User: The target is an ATP-dependent DNA ligase family profile domain-containing protein, or one domain of it: MGRRKPTGKSEFVLFDVYYEDGSRTSNRKVPSDVVGGLEGDEPARDFFEAQDREIAERSGRSRSPIQRIARSSTK

The starting binder is this nanobody: EVQLVESGGGLVQPGRSLTLSCAASGSTGSSYLDGWYRQAPGKQRELVAAIYSDSTFYADSVKGRFTISRDNAKNSIYLQMNSLRPEDTALYYCARIDLDGNEPRYWGQGTQVTVSS

This is the structural model for those sequences.
Amino acid sequence: MGRRKPTGKSEFVLFDVYYEDGSRTSNRKVPSDVVGGLEGDEPARDFFEAQDREIAERSGRSRSPIQRIARSSTK
Amino acid sequence: EVQLVESGGGLVQPGRSLTLSCAASGSTGSSYLDGWYRQAPGKQRELVAAIYSDSTFYADSVKGRFTISRDNAKNSIYLQMNSLRPEDTALYYCARIDLDGNEPRYWGQGTQVTVSS
Repeated sequence: MGRRKPTGKSEFVLFDVYYEDGSRTSNRKVPSDVVGGLEGDEPARDFFEAQDREIAERSGRSRSPIQRIARSSTK
Repeated sequence: EVQLVESGGGLVQPGRSLTLSCAASGSTGSSYLDGWYRQAPGKQRELVAAIYSDSTFYADSVKGRFTISRDNAKNSIYLQMNSLRPEDTALYYCARIDLDGNEPRYWGQGTQVTVSS
């Protein structure tokens, strides 16, 4: 028995990701445990770069490099 | 069903090293974020280190001292812990998130690390 569901807390933080070609994706999830330390949101950028790399390898289609990210402001 | 089994914990003196291992089995996905978390008595569980693809992530308190790695051939995740301090004392858990699925985060049962003189 090695599994337990977390309780009482959002597991993800949402980001908008802006690309150098002017496109963007919104409400991208990153595990909340990865952000919020002394480096702030920089780990989220690294996470999305790795995710985009994985998707490109699987799909054969790449996105342009990430220009910046921002926490999603909607709600 | 994904199963995670941690090993390698123990009692060590400050300044020494330990390597934790996590054996993963039953995985059916292809996009996993794997990590080590720890929980000391009376504290909330915190992320120690995570690995996704070729990227690694560390809590500020362990940067430069701990190294996470993954061996896909052995389906195993490792945490090398150097320069251990008493505040590293905690129950250490391996965890896996399937980023492509709707499955919850999977947790191991934990291995105890105690750093004391």

Where do they meet?

Expert: Nothing here comes from an assay; all structures and binding effects are a model's predictions. Numbering is sequential along each chain, with no antibody scheme.

The target offers a hydrophobic patch of P31, V34, P43, F47 and A50, bordered by charged D33, E39, R53 and E54. Binder L33, Y52, F57, I97 and L99 cover the patch, while binder D54, K63 and R105 form salt bridges with target R53, E39 and D33, respectively.

User: Y106->Q: good idea or bad idea for binding?

Expert: Bad idea; predicted binding drops. Binder Y106, in CDR3, has no steady contact with the target, and the variant cannot be placed reliably, so contacts do not explain the loss.

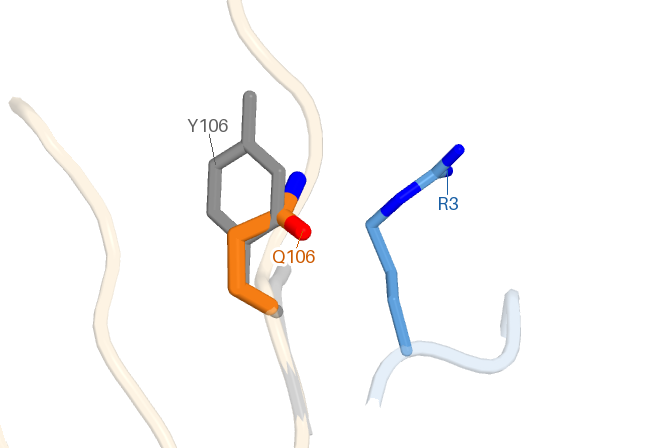
Y106->Q overlaid on the earlier pose near target R3, with the old side chain gray, the new one orange and the target blue. The close-ups each come from a single predicted structure, whose polar contacts are dashed; the discussion ignores those that don't recur across predictions.

User: Briefly: Y52->T + L99->I + P104->E and binding?

Expert: They are predicted to impair it. Binder Y52 in CDR2 lies against target F47, A50 and Q51. In CDR3, L99 also meets F47, while P104 has no lasting partner. The variant's pose is uncertain. Poorer coverage of F47 is plausible, but no single mutation can be blamed.

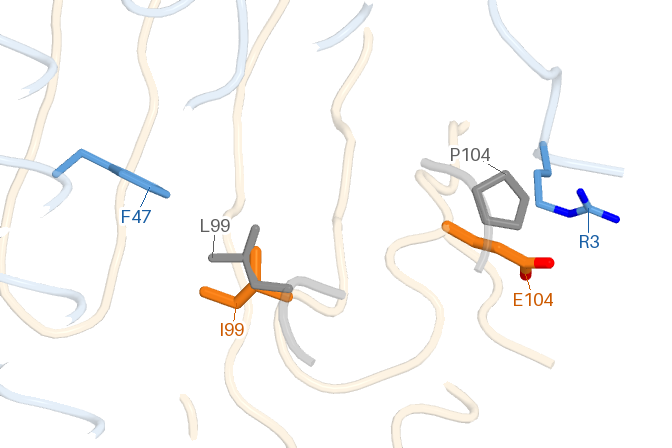
L99->I and P104->E superimposed on the earlier pose, with target R3 and F47.

User: Is binding to the target diminished in the L33->M variant?

Expert: No; it is predicted to be enhanced. In CDR1, leucine touches target P31 and F47, whereas methionine touches P31 and V34. Its longer, flexible side chain may fit this hydrophobic surface more easily. This variant becomes the working design, the basis for comparison.

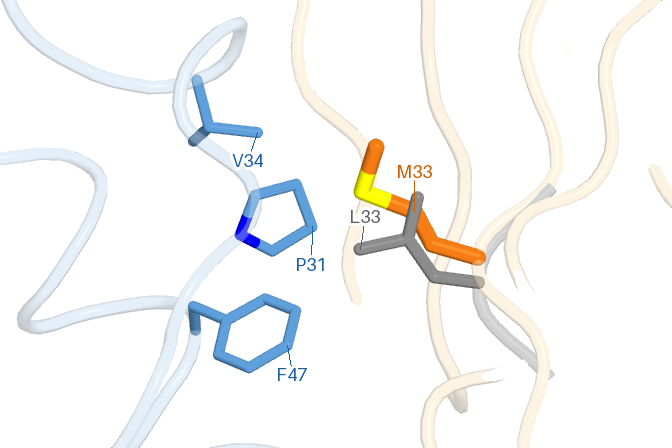
L33->M with target P31, V34 and F47.

User: Does D54->P + L99->N + R105->N compromise recognition of the target?

Expert: Yes, predicted recognition is severely compromised. Binder D54 in CDR2 only grazes target A50 and R53, but in CDR3, L99 rests on P31 and F47, and R105 forms salt bridges with E11 and D33. No dependable pose emerges. Lost packing, lost charge pairing and proline's backbone constraint could all contribute.

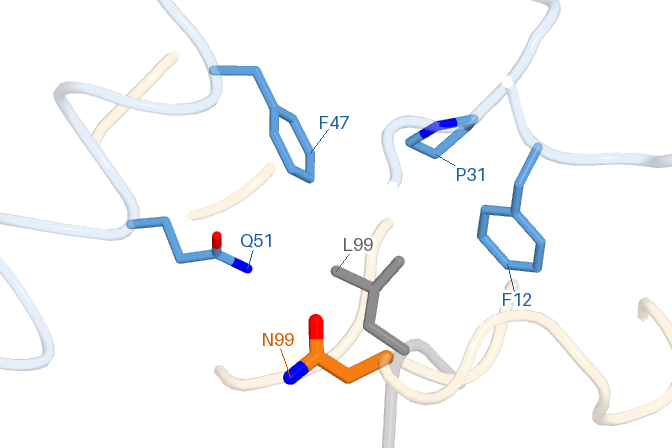
L99->N laid onto the earlier pose, with target F12, P31, F47 and Q51.

User: F57->D: good or bad for binding?

Expert: Bad; computed binding drops sharply. Binder F57 in CDR2 nestles among target V34, P43, D46 and F47. Aspartate's placement is unresolved, but it probably gives up that broad packing while bringing a negative charge near D46.

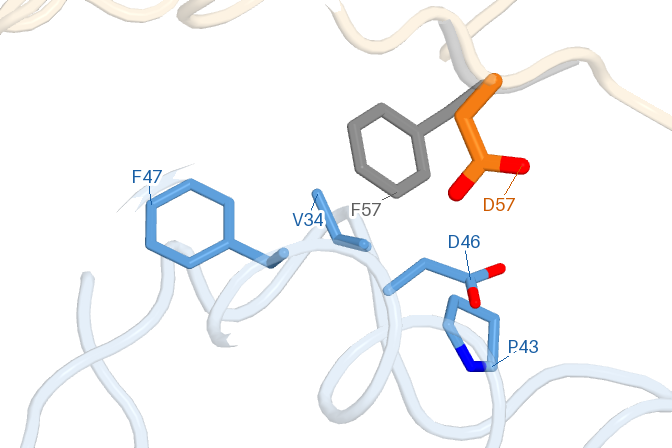
F57->D on the earlier pose, among target V34, P43, D46 and F47.

User: In short, what does E103->W do to binding?

Expert: It greatly impairs predicted binding. Binder E103 in CDR3 leans on target F12. Tryptophan could in principle pack against that ring, but this variant has no trustworthy pose, so the cause is unclear.

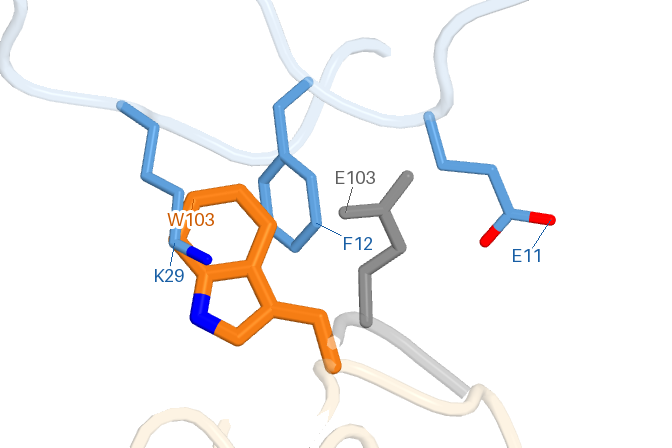
E103->W overlaid on the earlier pose, beside target E11, F12 and K29.

User: Is binding diminished with Y52->T alone?

Expert: Yes, greatly diminished in the prediction. The binder's tyrosine spans target F47, A50 and Q51 along a helix. Threonine cannot be placed with confidence, and is probably too short to cover the same surface.

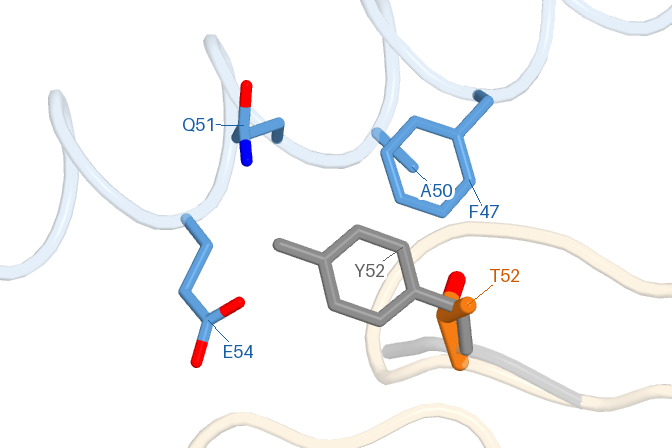
Y52->T on the earlier pose, with target F47, A50, Q51 and E54.

User: Does E103->V compromise recognition?

Expert: Yes, modelled recognition suffers badly. Valine replaces the binder glutamate that touches target F12, and no reliable pose results. As with tryptophan, added hydrophobicity does not help this working design, though the contacts do not say why.

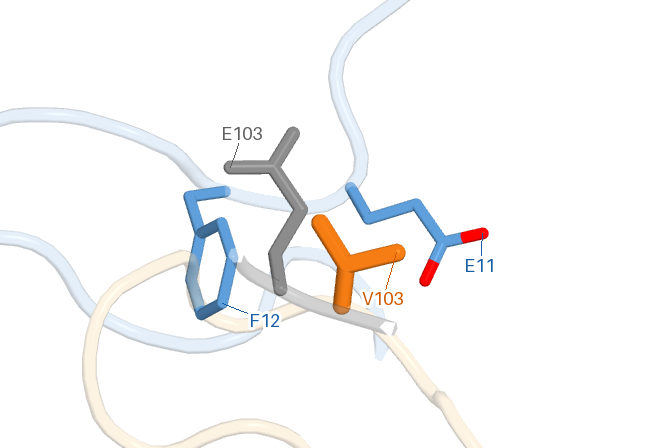
E103->V superimposed on the earlier pose, near target E11 and F12.

User: Is M33->W a good idea for binding?

Expert: A bad one; expected binding falls steeply. Binder M33 fits against target P31 and V34, while tryptophan's position is uncertain. Since leucine and methionine are both accommodated, the rigid double ring may simply be too bulky.

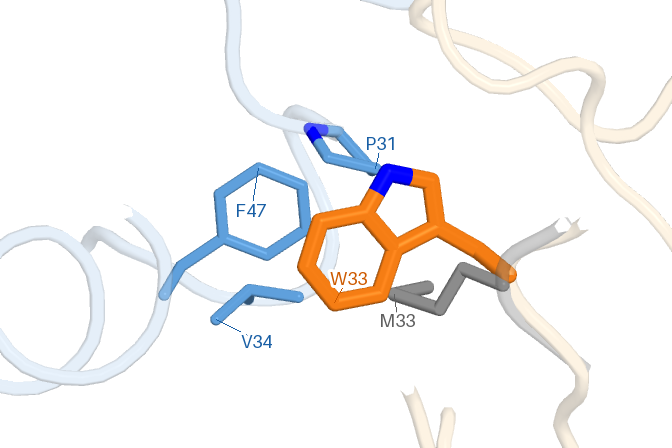
M33->W laid onto the earlier pose, with target P31, V34 and F47.

User: Briefly: Y52->V + S53->W + F57->W and binding?

Expert: Predicted binding is impaired. In CDR2, Y52 covers target F47, A50 and Q51, S53 brushes A50 and E54, and F57 meets V34, P43, D46 and F47. The new arrangement is uncertain. Shrinking one side chain and enlarging two may spoil the loop's fit, but their effects cannot be separated.

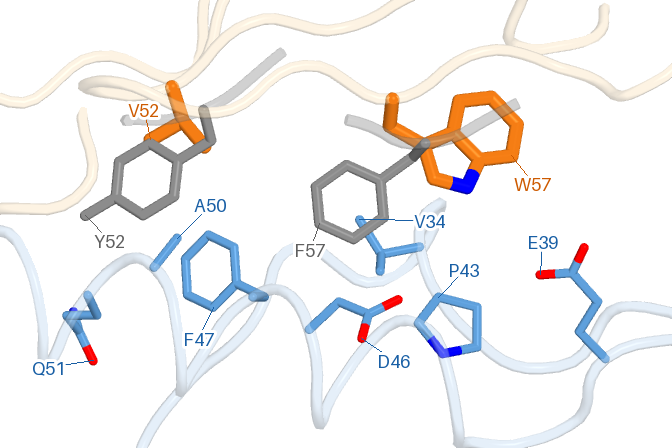
F57->W and Y52->V with target V34, P43, F47, A50 and Q51 among the residues drawn.

User: Is binding diminished in the S55->V variant?

Expert: No; computed binding is enhanced. Binder S55 in CDR2 only skims target D46 and A50, whereas valine packs against A50. Its methyl groups likely suit alanine's small nonpolar surface better than a hydroxyl does. V55 joins M33 in the working design.

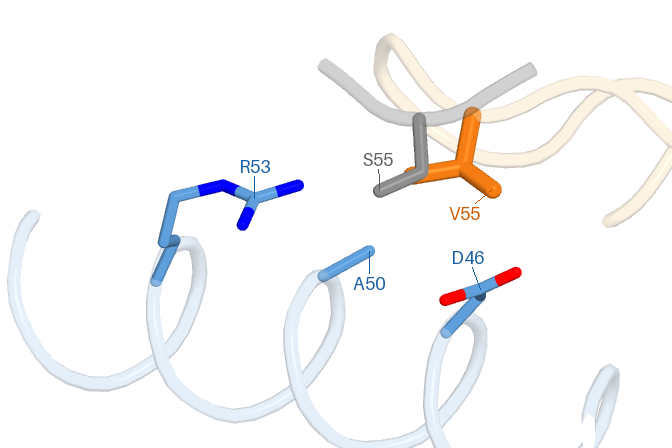
S55->V beside target D46, A50 and R53.

User: Does L99->N by itself compromise recognition?

Expert: Yes, heavily, according to the prediction. Binder L99 contacts the rings of target P31 and F47. The variant has no settled pose, but asparagine is close to leucine in size, which suggests that its polarity is the problem.

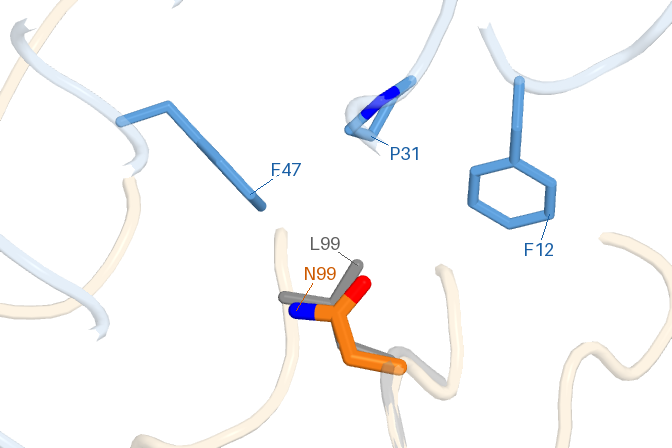
L99->N on the earlier pose, with target F12, P31 and F47.

User: Y52->N: good idea or bad idea?

Expert: Bad idea; predicted affinity falls a long way. In this working design, Y52 lies on target F47, A50, Q51 and E54, and hydrogen-bonds to E54. Asparagine's contacts are unresolved. It can form hydrogen bonds, but presumably cannot replace the ring's packing surface.

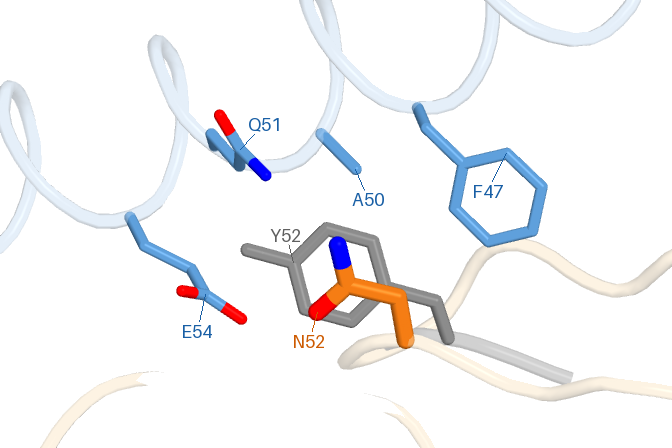
Y52->N with target F47, A50, Q51 and E54.

User: In brief, how does S31->N + I97->V + L99->W affect binding?

Expert: It strongly impairs modelled binding. Binder S31 in CDR1 hydrogen-bonds to target E54. In CDR3, I97 touches target F12 and P31, and L99 touches P31 and F47. The combination may disturb both the hydrogen bond and the fit around P31, but there is no reliable pose, and no mutation is isolated.

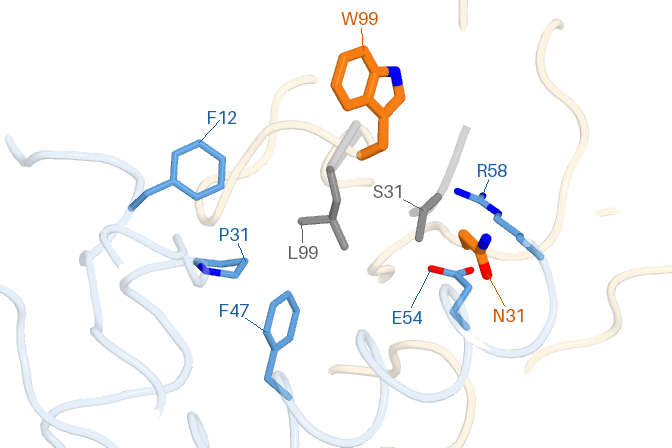
L99->W and S31->N overlaid on the earlier pose, with target F12, P31, F47, E54 and R58.

User: Is binding diminished by E103->W in the current working design?

Expert: No; here it is predicted to be enhanced. Binder E103 has no steady partner in this design, while tryptophan spreads over target K29, V30, P31 and F47. The pose shifts and binder M33 loses target V34, but the new packing apparently outweighs that. W103 enters the working design.

Only V55 distinguishes this from the earlier E103->W variant, so the effect seems to depend on the rest of the binder.

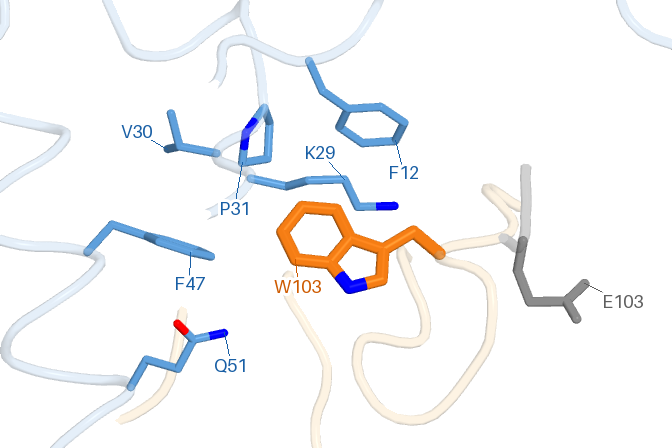
E103->W with target F12, K29, V30, P31, F47 and Q51.

User: Does Y52->H + F57->Y + W103->L compromise recognition?

Expert: Yes, predicted recognition is compromised. Binder H52 keeps the hydrogen bond to target E54 and the contacts with F47, A50 and Q51, but stops packing against E54. Binder Y57 retains target V34 and P43, trading packing on F47 for a hydrogen bond to its backbone. Binder L103 keeps target K29 and gains F12, but loses V30, P31 and F47. Although binder S53 gains contact with E54, thinner coverage of the hydrophobic patch may explain the combined loss.

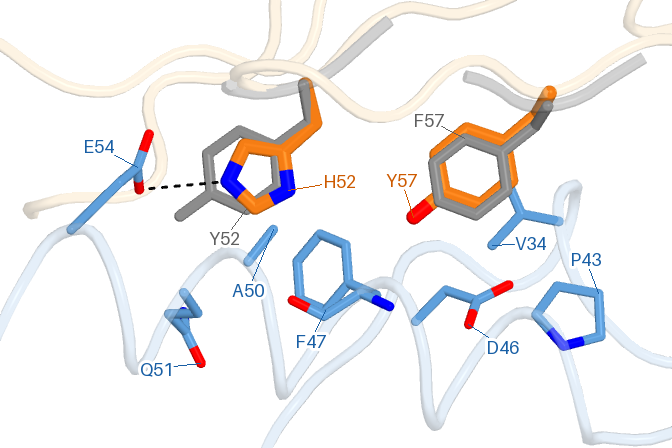
Y52->H and F57->Y with target V34, P43, D46, F47, A50, Q51 and E54.

User: Y52->F + I97->L + P104->E: good or bad for binding?

Expert: Good; predicted affinity rises. Binder F52 keeps tyrosine's packing on target F47, A50, Q51 and E54, without the hydrogen bond. Binder L97 meets target P31 as isoleucine does, and position 104 still has no steady contact. Binder M33 regains target V34, while both M33 and W103 lose F47. These contacts do not clearly explain the gain or single out a mutation. All three pass into the working design.

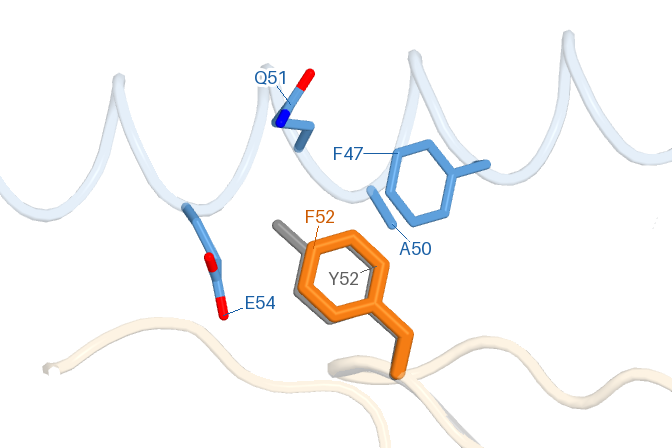
Y52->F against target F47, A50, Q51 and E54.

User: Briefly: W103->G and binding?

Expert: It is expected to impair it. Binder W103 covers target F12, K29, V30 and P31, whereas glycine scarcely reaches E11 and F12. Removing the side chain likely leaves that strand surface uncovered, and W103 stays.

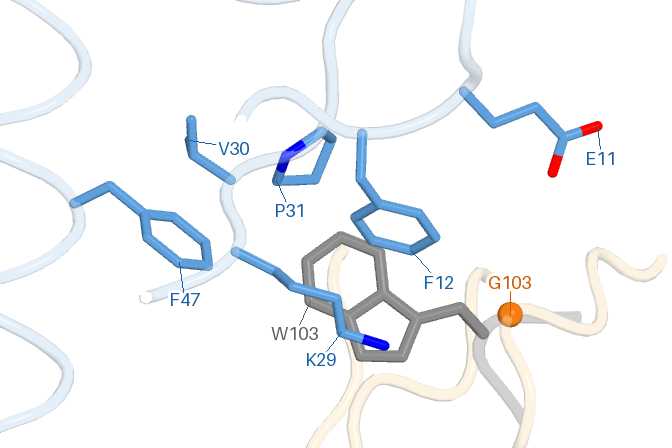
W103->G with target E11, F12, K29, V30, P31 and F47.

User: Which design ranks best overall?

Expert: The one carrying L33->M + Y52->F + S55->V + I97->L + E103->W + P104->E. It is predicted to bind far better than the start, with a confidently modelled interface. Its sequence is: EVQLVESGGGLVQPGRSLTLSCAASGSTGSSYMDGWYRQAPGKQRELVAAIFSDVTFYADSVKGRFTISRDNAKNSIYLQMNSLRPEDTALYYCARLDLDGNWERYWGQGTQVTVSS

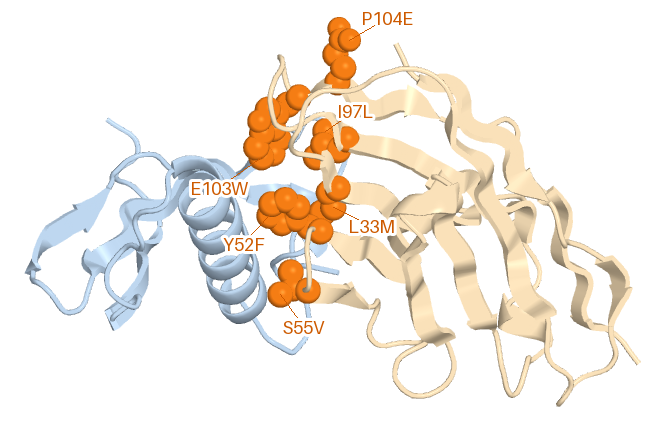
The whole final complex, with the target pale blue, the binder pale orange and side chains that differ from the start as orange spheres.

User: What does this target want from a binder?

Expert: The predictions favor well-fitted hydrophobic cover around target P31 and F47. On the binder, that means aromatic rings at 52 and 57, with no need for a hydroxyl at 52, flexible methionine at 33, leucine at 99 and an aliphatic residue at 97. Valine at 55 suits target A50. Tryptophan at 103 extends the cover onto the target's strands, though its benefit appears only with V55 present.

Around the rim, the favored design pairs binder D54, K63 and R105 with target R53, E39 and D33. Binder S31, Y37 and D60 hydrogen-bond to target E54, D33 and the L38 backbone, although no variant tests these rim residues individually.

The predictions argue against small polar residues at 52, aspartate at 57, asparagine at 99, tryptophan's bulk at 33 and stripping the side chain from 103.